# Fitting a minibinder to an RNA 2',3'-cyclic phosphodiesterase

The binder covers a surface of strands and adjoining loops on the RNA 2',3'-cyclic phosphodiesterase of a Cloacimonadota bacterium. Arginines, lysines and histidines mingle there with prolines and other hydrophobic residues.

Target sequence, possibly a single domain: MTQRCFIALELPQPLMQPLMRALLGFSGIKGVNWTAGHNLHLTLLFLGDVSVERIPEVAEIVEELSNTWQPISMAARGIELFPSSHPRLIWINLEAQSQEIFAMHKELIKRIRPIVPDIDTKALKLHITLGRIKRPLPVQIERRLMETPVDTQVYEYDTINLYRSQLRPQGPHYSIIKQSILQ

Starting minibinder, 93 residues: EKRKERLKKIKKLIKKVVKKELKKKGIDIKIKNVEIVEDPDGNIDAIVEFINEDNGENGVAFLDIDANKTNEDSLKILDMFVYTEDNEEILEQ

Modelled complex:
């Protein structure tokens, strides 16, 4: 028996709440599955299907590593739609203030691969998914989304979670398996 | 390398599924393009551009899929929306 898992950082509250407020103006748009505010996150590593027996070992590794890492400073940039021709994703780009988050990504892969050998090792992208587009959006709505102001101050990300993901027609459902605080 | 091979297999399966589903509706298509959109959480969406061979009309299919990493021969479709040049819905699943 397996569970679909990933490892991610939580958004700081000062960033999350204004984002949720800004997106309220778009709540009436049909054809977008918006990420619930409590589910907003920055994915560090997608694990895929993990054997239930292995999940405690993964959680222990994440906790162990979190004790060696300090909070990560990042600044949000604008809202983007991807791909540009037929948008399917709405996300915010982040800029890291240092290379430490990329080293964290590599260390997670190194430590977890012996337990979860089929980890997808694609490059880390600093995207926070705000919504998934199910039906084409009018061009003016796409433009309004991309022009929506985003707080660009530097915030510290200090909470790393191991998530369970359940794929559904209406969108993914996430739950936290293990939460750890960076020191 | 394994990721590139996996994506190639997924694209091939997507083409097969879209052609099959539209043929059930009596529509023969020529696929023009398949673009895979993978988010950081491993969710895979697809965009399929096609031509309806019966009337020459351009169309697009949006697919949300659950690609099983252990079984590369099958795709689970979570949602599918097909529309034409007039943005008219043909198929929803």
């Amino acid at each position: 028996m397996t569970q679909r898992c990933f490892i991610a950082l939580e958004l700081p509250q000062p960033l999350m709440q204004p984002l949720m407020r800004a997106l309220l103006g778009f709540s009436g748009i049909k054809g977008v599955n918006w990420t619930a505010g409590h589910n907003l996150h920055l994915t560090l590593l997608f694990l895929g299907d993990v054997s239930v027996e292995r999940i405690p070992e993964v959680a222990e590794i994440v906790e162990e590593l979190s004790n060696t890492w300090q909070p990560i400073s990042m600044a949000a940039r604008g809202i983007e739609l991807f791909p540009s021709s037929h948008p399917r994703l709405i996300w915010i780009n982040l800029e890291a203030q240092s290379q430490e988050i990329f080293a964290m990504h590599k260390e997670l892969i190194k430590r977890i691969r012996p337990i979860v050998p089929d980890i997808d090792t694609k490059a880390l992208k600093l995207h926070i998914t705000l919504g998934r587009i199910k039906r084409p959006l009018p061009v003016q709505i796409e433009r309004r989304l991309m022009e929506t102001p985003v707080d660009t101050q530097v915030y510290e990300y200090d909470t790393i979670n191991l998530y369970r993901s359940q794929l559904r027609p209406q969108g993914p459902h996430y739950s936290i398996i293990k939460q750890s605080i960076l020191q | 390398e394994k990721r590139k091979e996996r994506l190639k297999k997924i694209k091939k399966l997507i083409k097969k599924v879209v052609k099959k589903e539209l043929k059930k509706k009596g529509i023969d298509i020529k696929i023009k393009n398949v673009e895979i959109v993978e988010d950081p959480d491993g969710n895979i969406d697809a965009i399929v551009e096609f031509i309806n061979e019966d009337n020459g009309e351009n169309g697009v299919a949006f697919l949300d899929i659950d690609a099983n990493k252990t079984n590369e021969d099958s795709l689970k479709i979570l949602d599918m929306f097909v529309y034409t040049e007039d943005n008219e819905e043909i198929l929803e699943q």

All structures and outcomes here are computed, and none has been checked by experiment. Each variant is made from, and compared with, the best design so far, called the incumbent.

## 1. E38N

Replacing E38 with asparagine in the binder's first strand decreases predicted affinity sharply, and the starting design remains the incumbent. The glutamate forms a salt bridge with target K122 while lying near the like charge of target D120. The variant cannot be placed reliably, so its contacts are unknown. Losing the attraction to the lysine may cost more than relieving the repulsion gains.

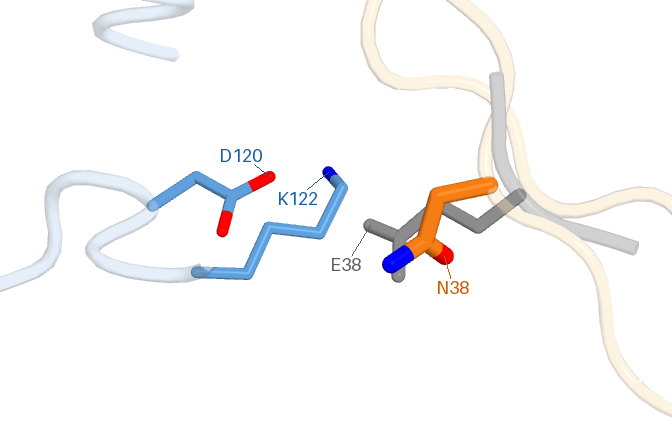
E38N beside target D120 and K122, with the old side chain gray, the new one orange and target residues blue. Throughout, dashed lines are the polar contacts of just the one model drawn; some don't hold up in repeat predictions, and the text doesn't count them.

## 2. L63V

L63V, in the third strand, leaves the score essentially unchanged and is not kept. The leucine makes a backbone hydrogen bond with target R88, whereas valine only grazes that residue. Salt bridges to target R132 and R135 switch binder partners, and these exchanges may roughly cancel.

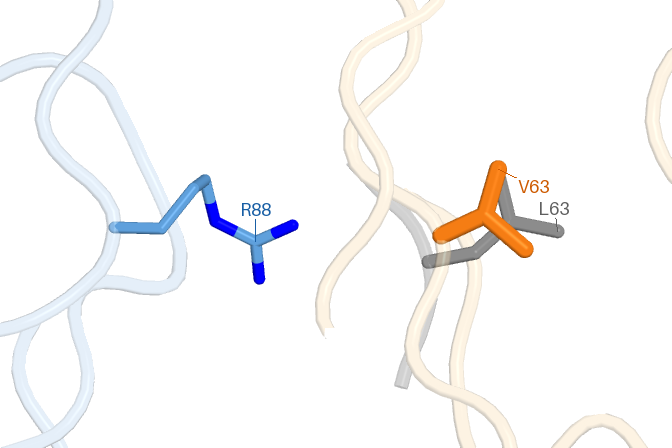
L63V with target R88.

## 3. F81W

With F81W in the fourth strand, the modelled interaction gets much weaker, so the incumbent stands. Phenylalanine rests against target R135 and P136, but tryptophan meets target K134 instead. Farther away, binder D39 and G42 lose their backbone hydrogen bonds to target K122 and R4. The larger ring may fit poorly enough to shift the binder.

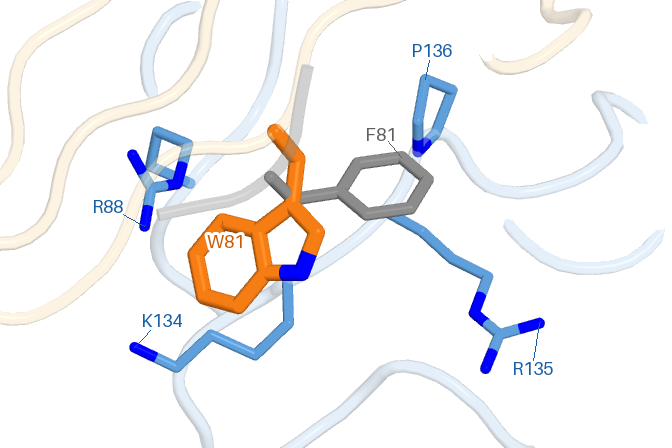
F81W among target R88, K134, R135 and P136.

## 4. D39Y

The first-strand replacement D39Y is far inferior by the score and is discarded. The aspartate lies against target L89, makes a backbone hydrogen bond with target K122 and pairs with the charge of target R132. No dependable arrangement emerges for the tyrosine variant. A bulky neutral ring probably suits this site less well than a compact anion.

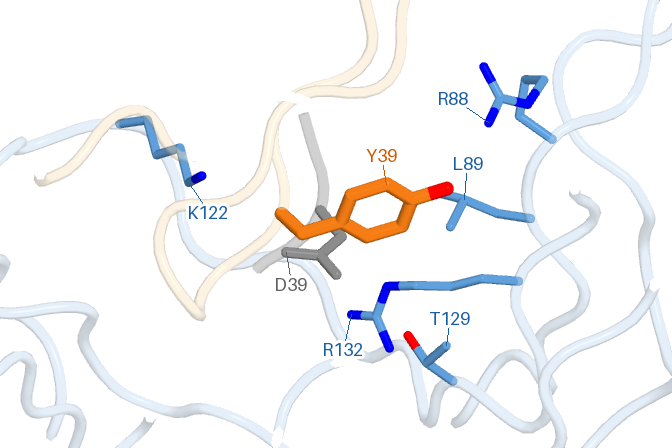
D39Y, with the variant laid onto the earlier design's pose, near target R88, L89, K122, T129 and R132.

## 5. P40A

Predicted affinity increases with P40A, in the loop between the first two strands, and this variant becomes the incumbent. Alanine touches target T43 just as proline does, so the differences lie elsewhere. Binder D45 gains a salt bridge to target R132 as binder D41 loses one, and binder N68 and Y83 gain hydrogen bonds to target R4 and H86. Binder D39 gives up its backbone bond to target K122. Removing proline's constraint may let the loop settle differently, although the contacts reveal no single cause.

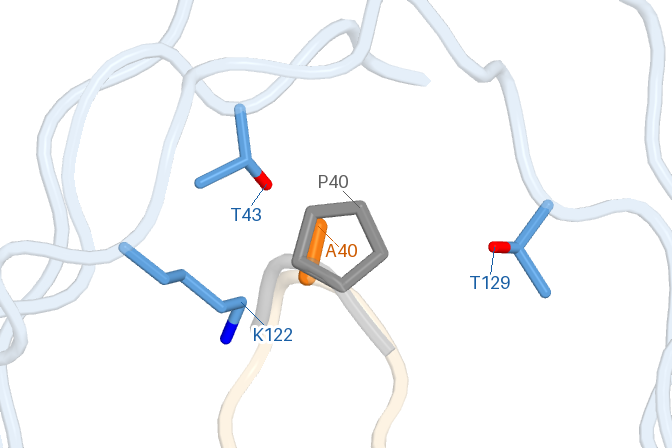
P40A with target T43, K122 and T129.

## 6. D45F

D45F, in the second strand, makes the modelled interaction stronger and is carried forward alongside P40A. The aspartate forms salt bridges with target R88 and R132. Phenylalanine gives these up but lies against both arginines and also reaches target L89. Meanwhile, binder D41 recovers its salt bridge to target R132, and binder D79 gains one to target K134.

Arginine offers a flat guanidinium group and a hydrocarbon stem, both good partners for an aromatic ring. The gain plausibly comes from covering these surfaces while nearby acids balance the charge.

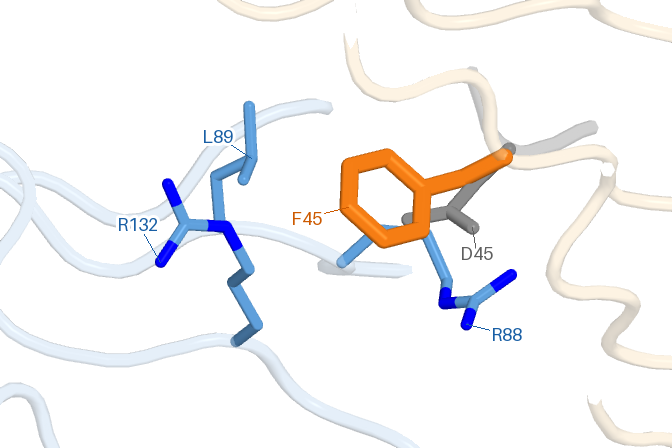
D45F with target R88, L89 and R132.

## 7. R3Q, F45H, L78A and E92R

Together, R3Q, F45H, L78A and E92R cause a large decrease in predicted affinity, and none is retained. In the binder's helix, glutamine 3 keeps little of the arginine's contact with target K122. Histidine 45 meets the same target residues as phenylalanine, but with a smaller, more polar ring. Alanine 78 loses a marginal contact near target L167, and arginine 92, in a loop, abolishes a salt bridge to target R135. Binder D41 also loses contact with target F6 and H41. The decline cannot be assigned to any one replacement.

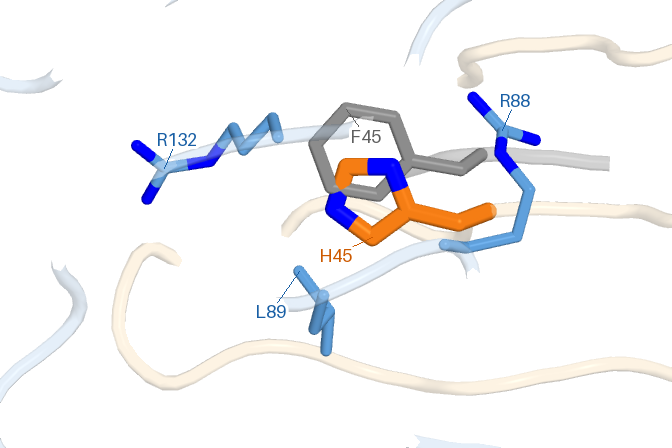
F45H with target R88, L89 and R132.

## 8. N68T

The loop replacement N68T is inferior by the score, leaving the incumbent in place. Asparagine only brushes target D49, while threonine forms a hydrogen bond to target R4. However, binder D41 no longer rests on target F6 and H41, and binder R3 comes away from target K122. The new bond may come with a shift that costs more than it supplies.

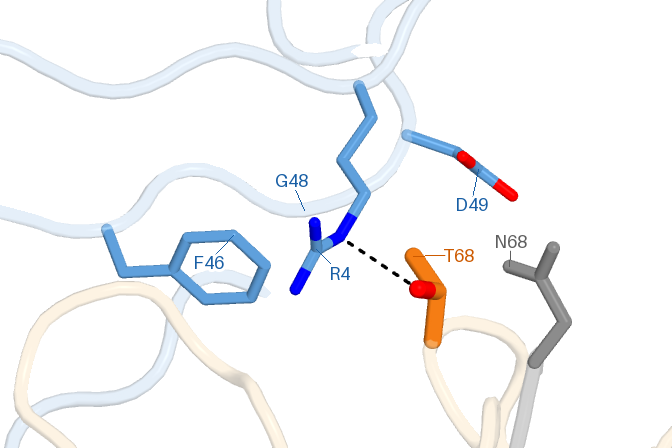
N68T, with the old binder laid onto the new pose, near target R4, F46, G48 and D49.

## 9. L13Q, I47T, K69R and F81G

The combination of L13Q, I47T, K69R and F81G is superior by the score, and all four enter the incumbent. Position 13, in the helix, has no persistent target contact before or after. In the second strand, threonine 47 keeps isoleucine's contact with target H86, leaves target P83 and hydrogen-bonds to target R88. Loop residue 69, scarcely engaged as lysine, now forms a salt bridge with target D120 and a hydrogen bond to the backbone of target D118.

Glycine 81 withdraws from target R135 and P136, while binder Y83 and N87 gain contacts there. Removing the ring may make room for them, which would fit the poor result with tryptophan. This variant alone cannot show which replacement matters.

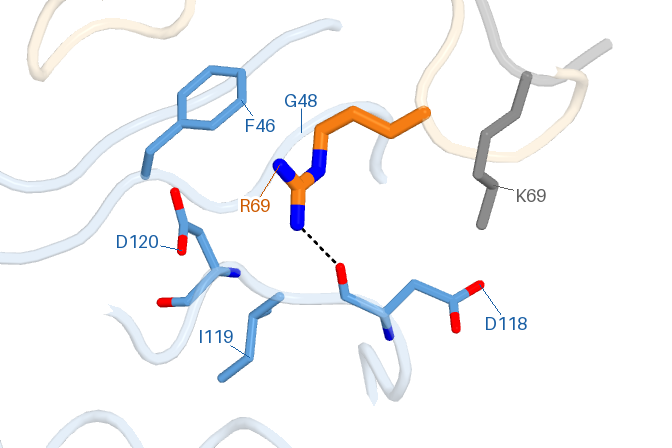
K69R, with the old binder laid onto the new pose, near target F46, G48, D118, I119 and D120.

## 10. N68H

Predicted affinity holds about level with N68H, which is not adopted. Histidine turns a glancing contact with target D49 into a hydrogen bond. At a probably exposed loop position, such a bond may merely replace one with water. As with threonine here, an added hydrogen bond brings no predicted benefit.

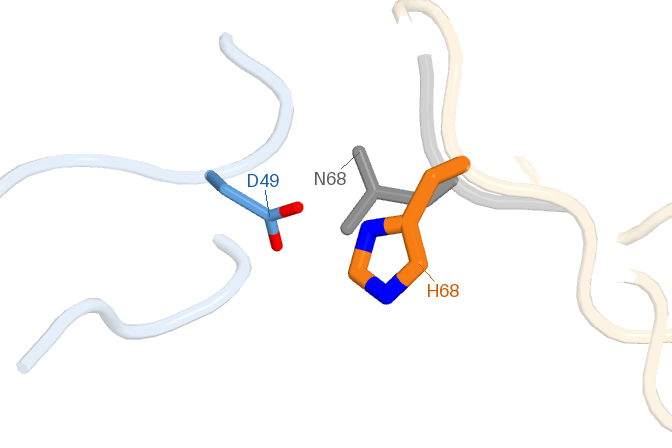
N68H with target D49.

## 11. R69N

R69N produces no appreciable change in the modelled interaction, and arginine stays in the incumbent. Asparagine loses both the salt bridge to target D120 and the bond to the backbone of target D118, with no lasting contact in their place. These interactions therefore seem dispensable, and K69R is unlikely to explain the gain in variant 9 by itself.

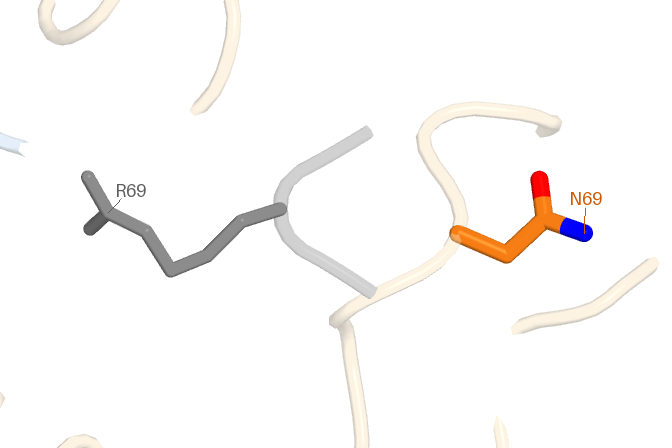
R69N, with the old binder laid onto the new pose and no target residue near enough to be drawn.

## 12. D41E

The loop replacement D41E is comparable to the incumbent by the score and is set aside. Like aspartate, glutamate lies against target F6, H41 and Y174, hydrogen-bonds to target H41 and T43, and forms a salt bridge with target R132. Its hydrogen bond to target Y174 is missing. The site appears to tolerate extra length when the carboxylate is preserved.

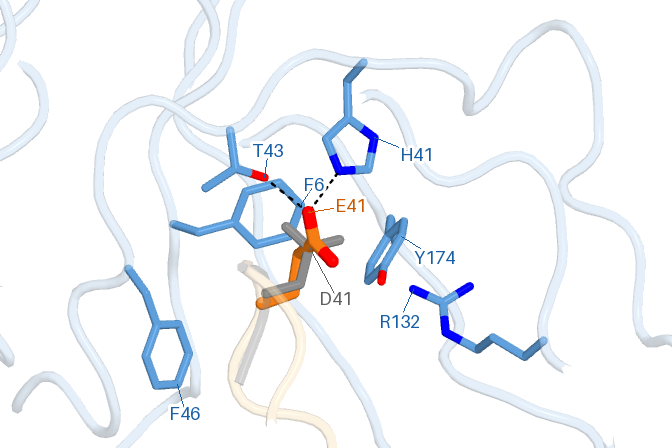
D41E among target F6, H41, T43, F46, R132 and Y174.

## 13. D41Y, F62T, R69N and E88D

When D41Y, F62T, R69N and E88D are combined, the modelled interaction gets far weaker, and the incumbent is unchanged. Tyrosine 41 keeps contact with target F6 and H41 and reaches target F46, but lacks the acid's bonds to target T43, Y174 and R132. In the third strand, phenylalanine 62 spans target H86, R88 and I133 through P136, whereas threonine meets only target R88. Asparagine 69 again lets go of the target, and binder loop residue 88 has no stable contact in either form.

Since R69N alone is neutral, D41Y and F62T are the likeliest causes, though their effects cannot be separated.

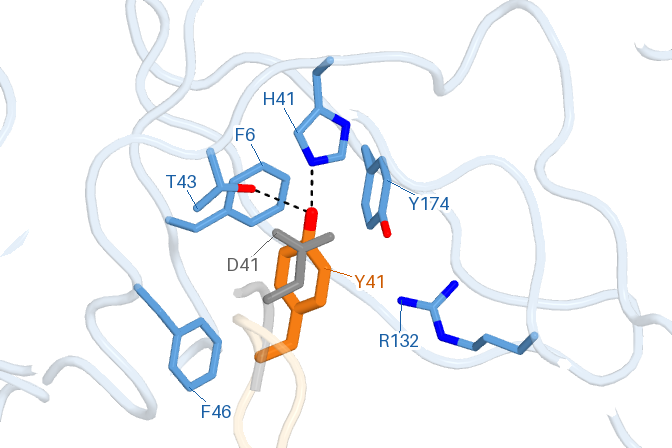
D41Y among target F6, H41, T43, F46, R132 and Y174.

## 14. Y83F

Y83F, in the fourth strand, leaves predicted affinity much the same and is not carried forward. Phenylalanine preserves the packing against target R135 and P136 but drops the hydrogen bond to the backbone of target K134. The hydroxyl seems to add little, although a new hydrogen bond from binder E49 to target H86 could mask its loss.

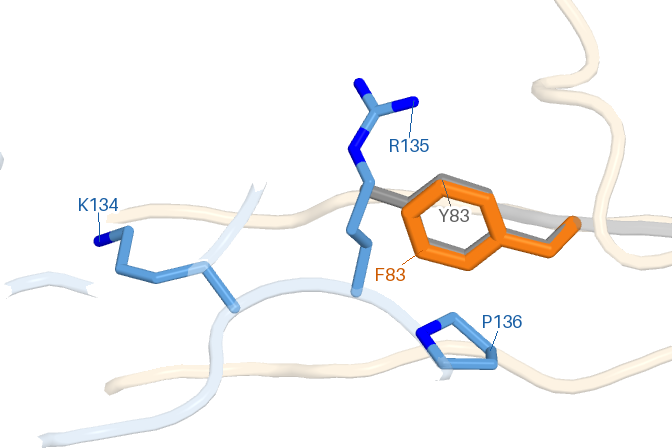
Y83F with target K134, R135 and P136.

## 15. T47Y

Predicted affinity decreases with T47Y, so threonine is retained. Tyrosine still touches target H86 and now hydrogen-bonds to it, but threonine's bond to target R88 disappears. Binder E49 and V60 also lose contact with target H86, and binder E35 with target P83. The large ring may push this target loop away from its other partners.

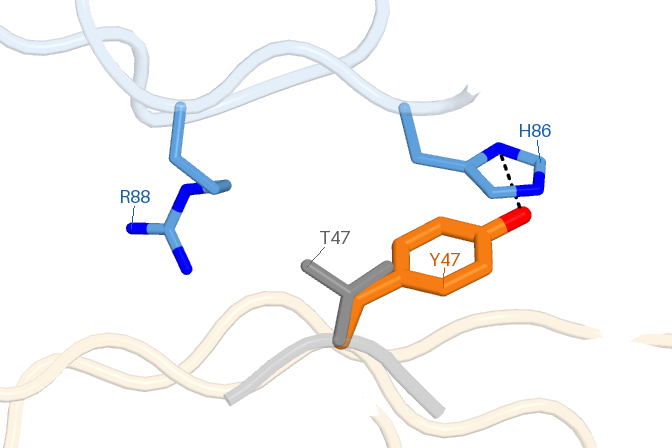
T47Y with target H86 and R88.

## 16. N87G

The score shows no clear difference for the loop replacement N87G, and the incumbent stays. Asparagine makes a backbone hydrogen bond with target R135 and rests on target P136, while glycine scarcely reaches either. These contacts appear to contribute little, which weakens the idea that they drive the gain in variant 9.

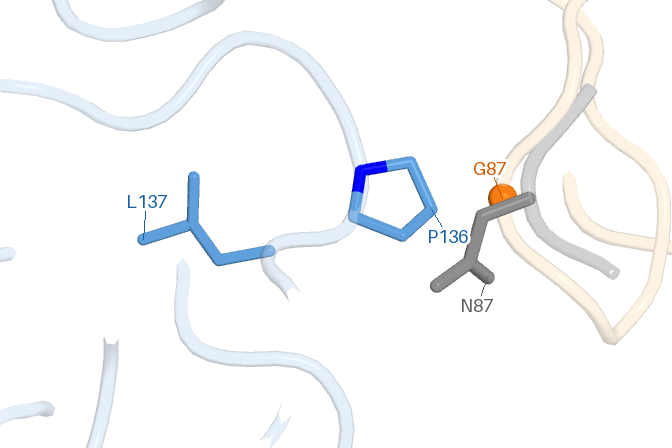
N87G with target P136 and L137.

## The resulting design

The best design overall is variant 9, carrying L13Q, P40A, D45F, I47T, K69R and F81G. It is far superior to the starting design by the score, and its interface is predicted with confidence.

Final sequence: EKRKERLKKIKKQIKKVVKKELKKKGIDIKIKNVEIVEDADGNIFATVEFINEDNGENGVAFLDIDANRTNEDSLKILDMGVYTEDNEEILEQ

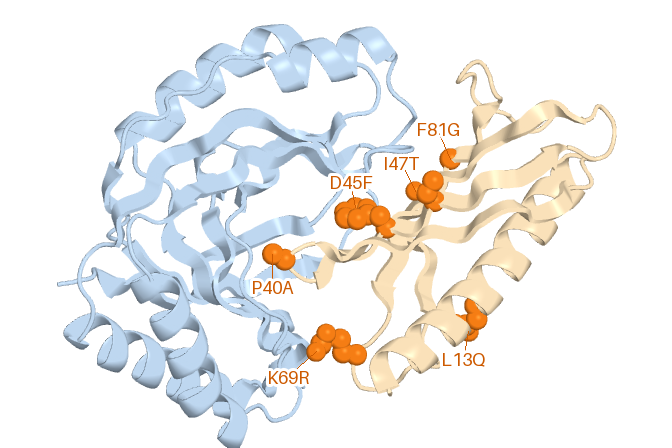
The whole final complex, with the target pale blue, the binder pale orange and side chains that differ from the start shown as orange spheres.

## What the predictions favor on this target

The predictions favor aromatic packing against the target's arginines, with acids close by. Phenylalanine at binder position 45 covers target R88, L89 and R132, and alanine is preferred to proline at binder position 40. Each is supported by a single replacement. Binder F62 spreads across target H86, R88 and I133 through P136, although its importance is not tested in isolation.

Binder D39 and an acid at position 41, either aspartate or glutamate, pair with target R132, and the latter also bonds to target H41 and T43. Glutamate is preferred to asparagine at binder position 38, though its salt bridge to target K122 is absent from the final model, leaving the reason uncertain. Either tyrosine or phenylalanine serves at binder position 83, against target R135 and P136.

Bulky replacements to avoid are tyrosine at binder positions 39 and 47 and tryptophan at 81. Threonine at 47 and glycine at 81 are accommodated, but their benefit is seen only as part of a group. Extra polar contacts from binder loop positions 68, 69 and 87 offer little predicted gain, and threonine at 68 is unfavorable.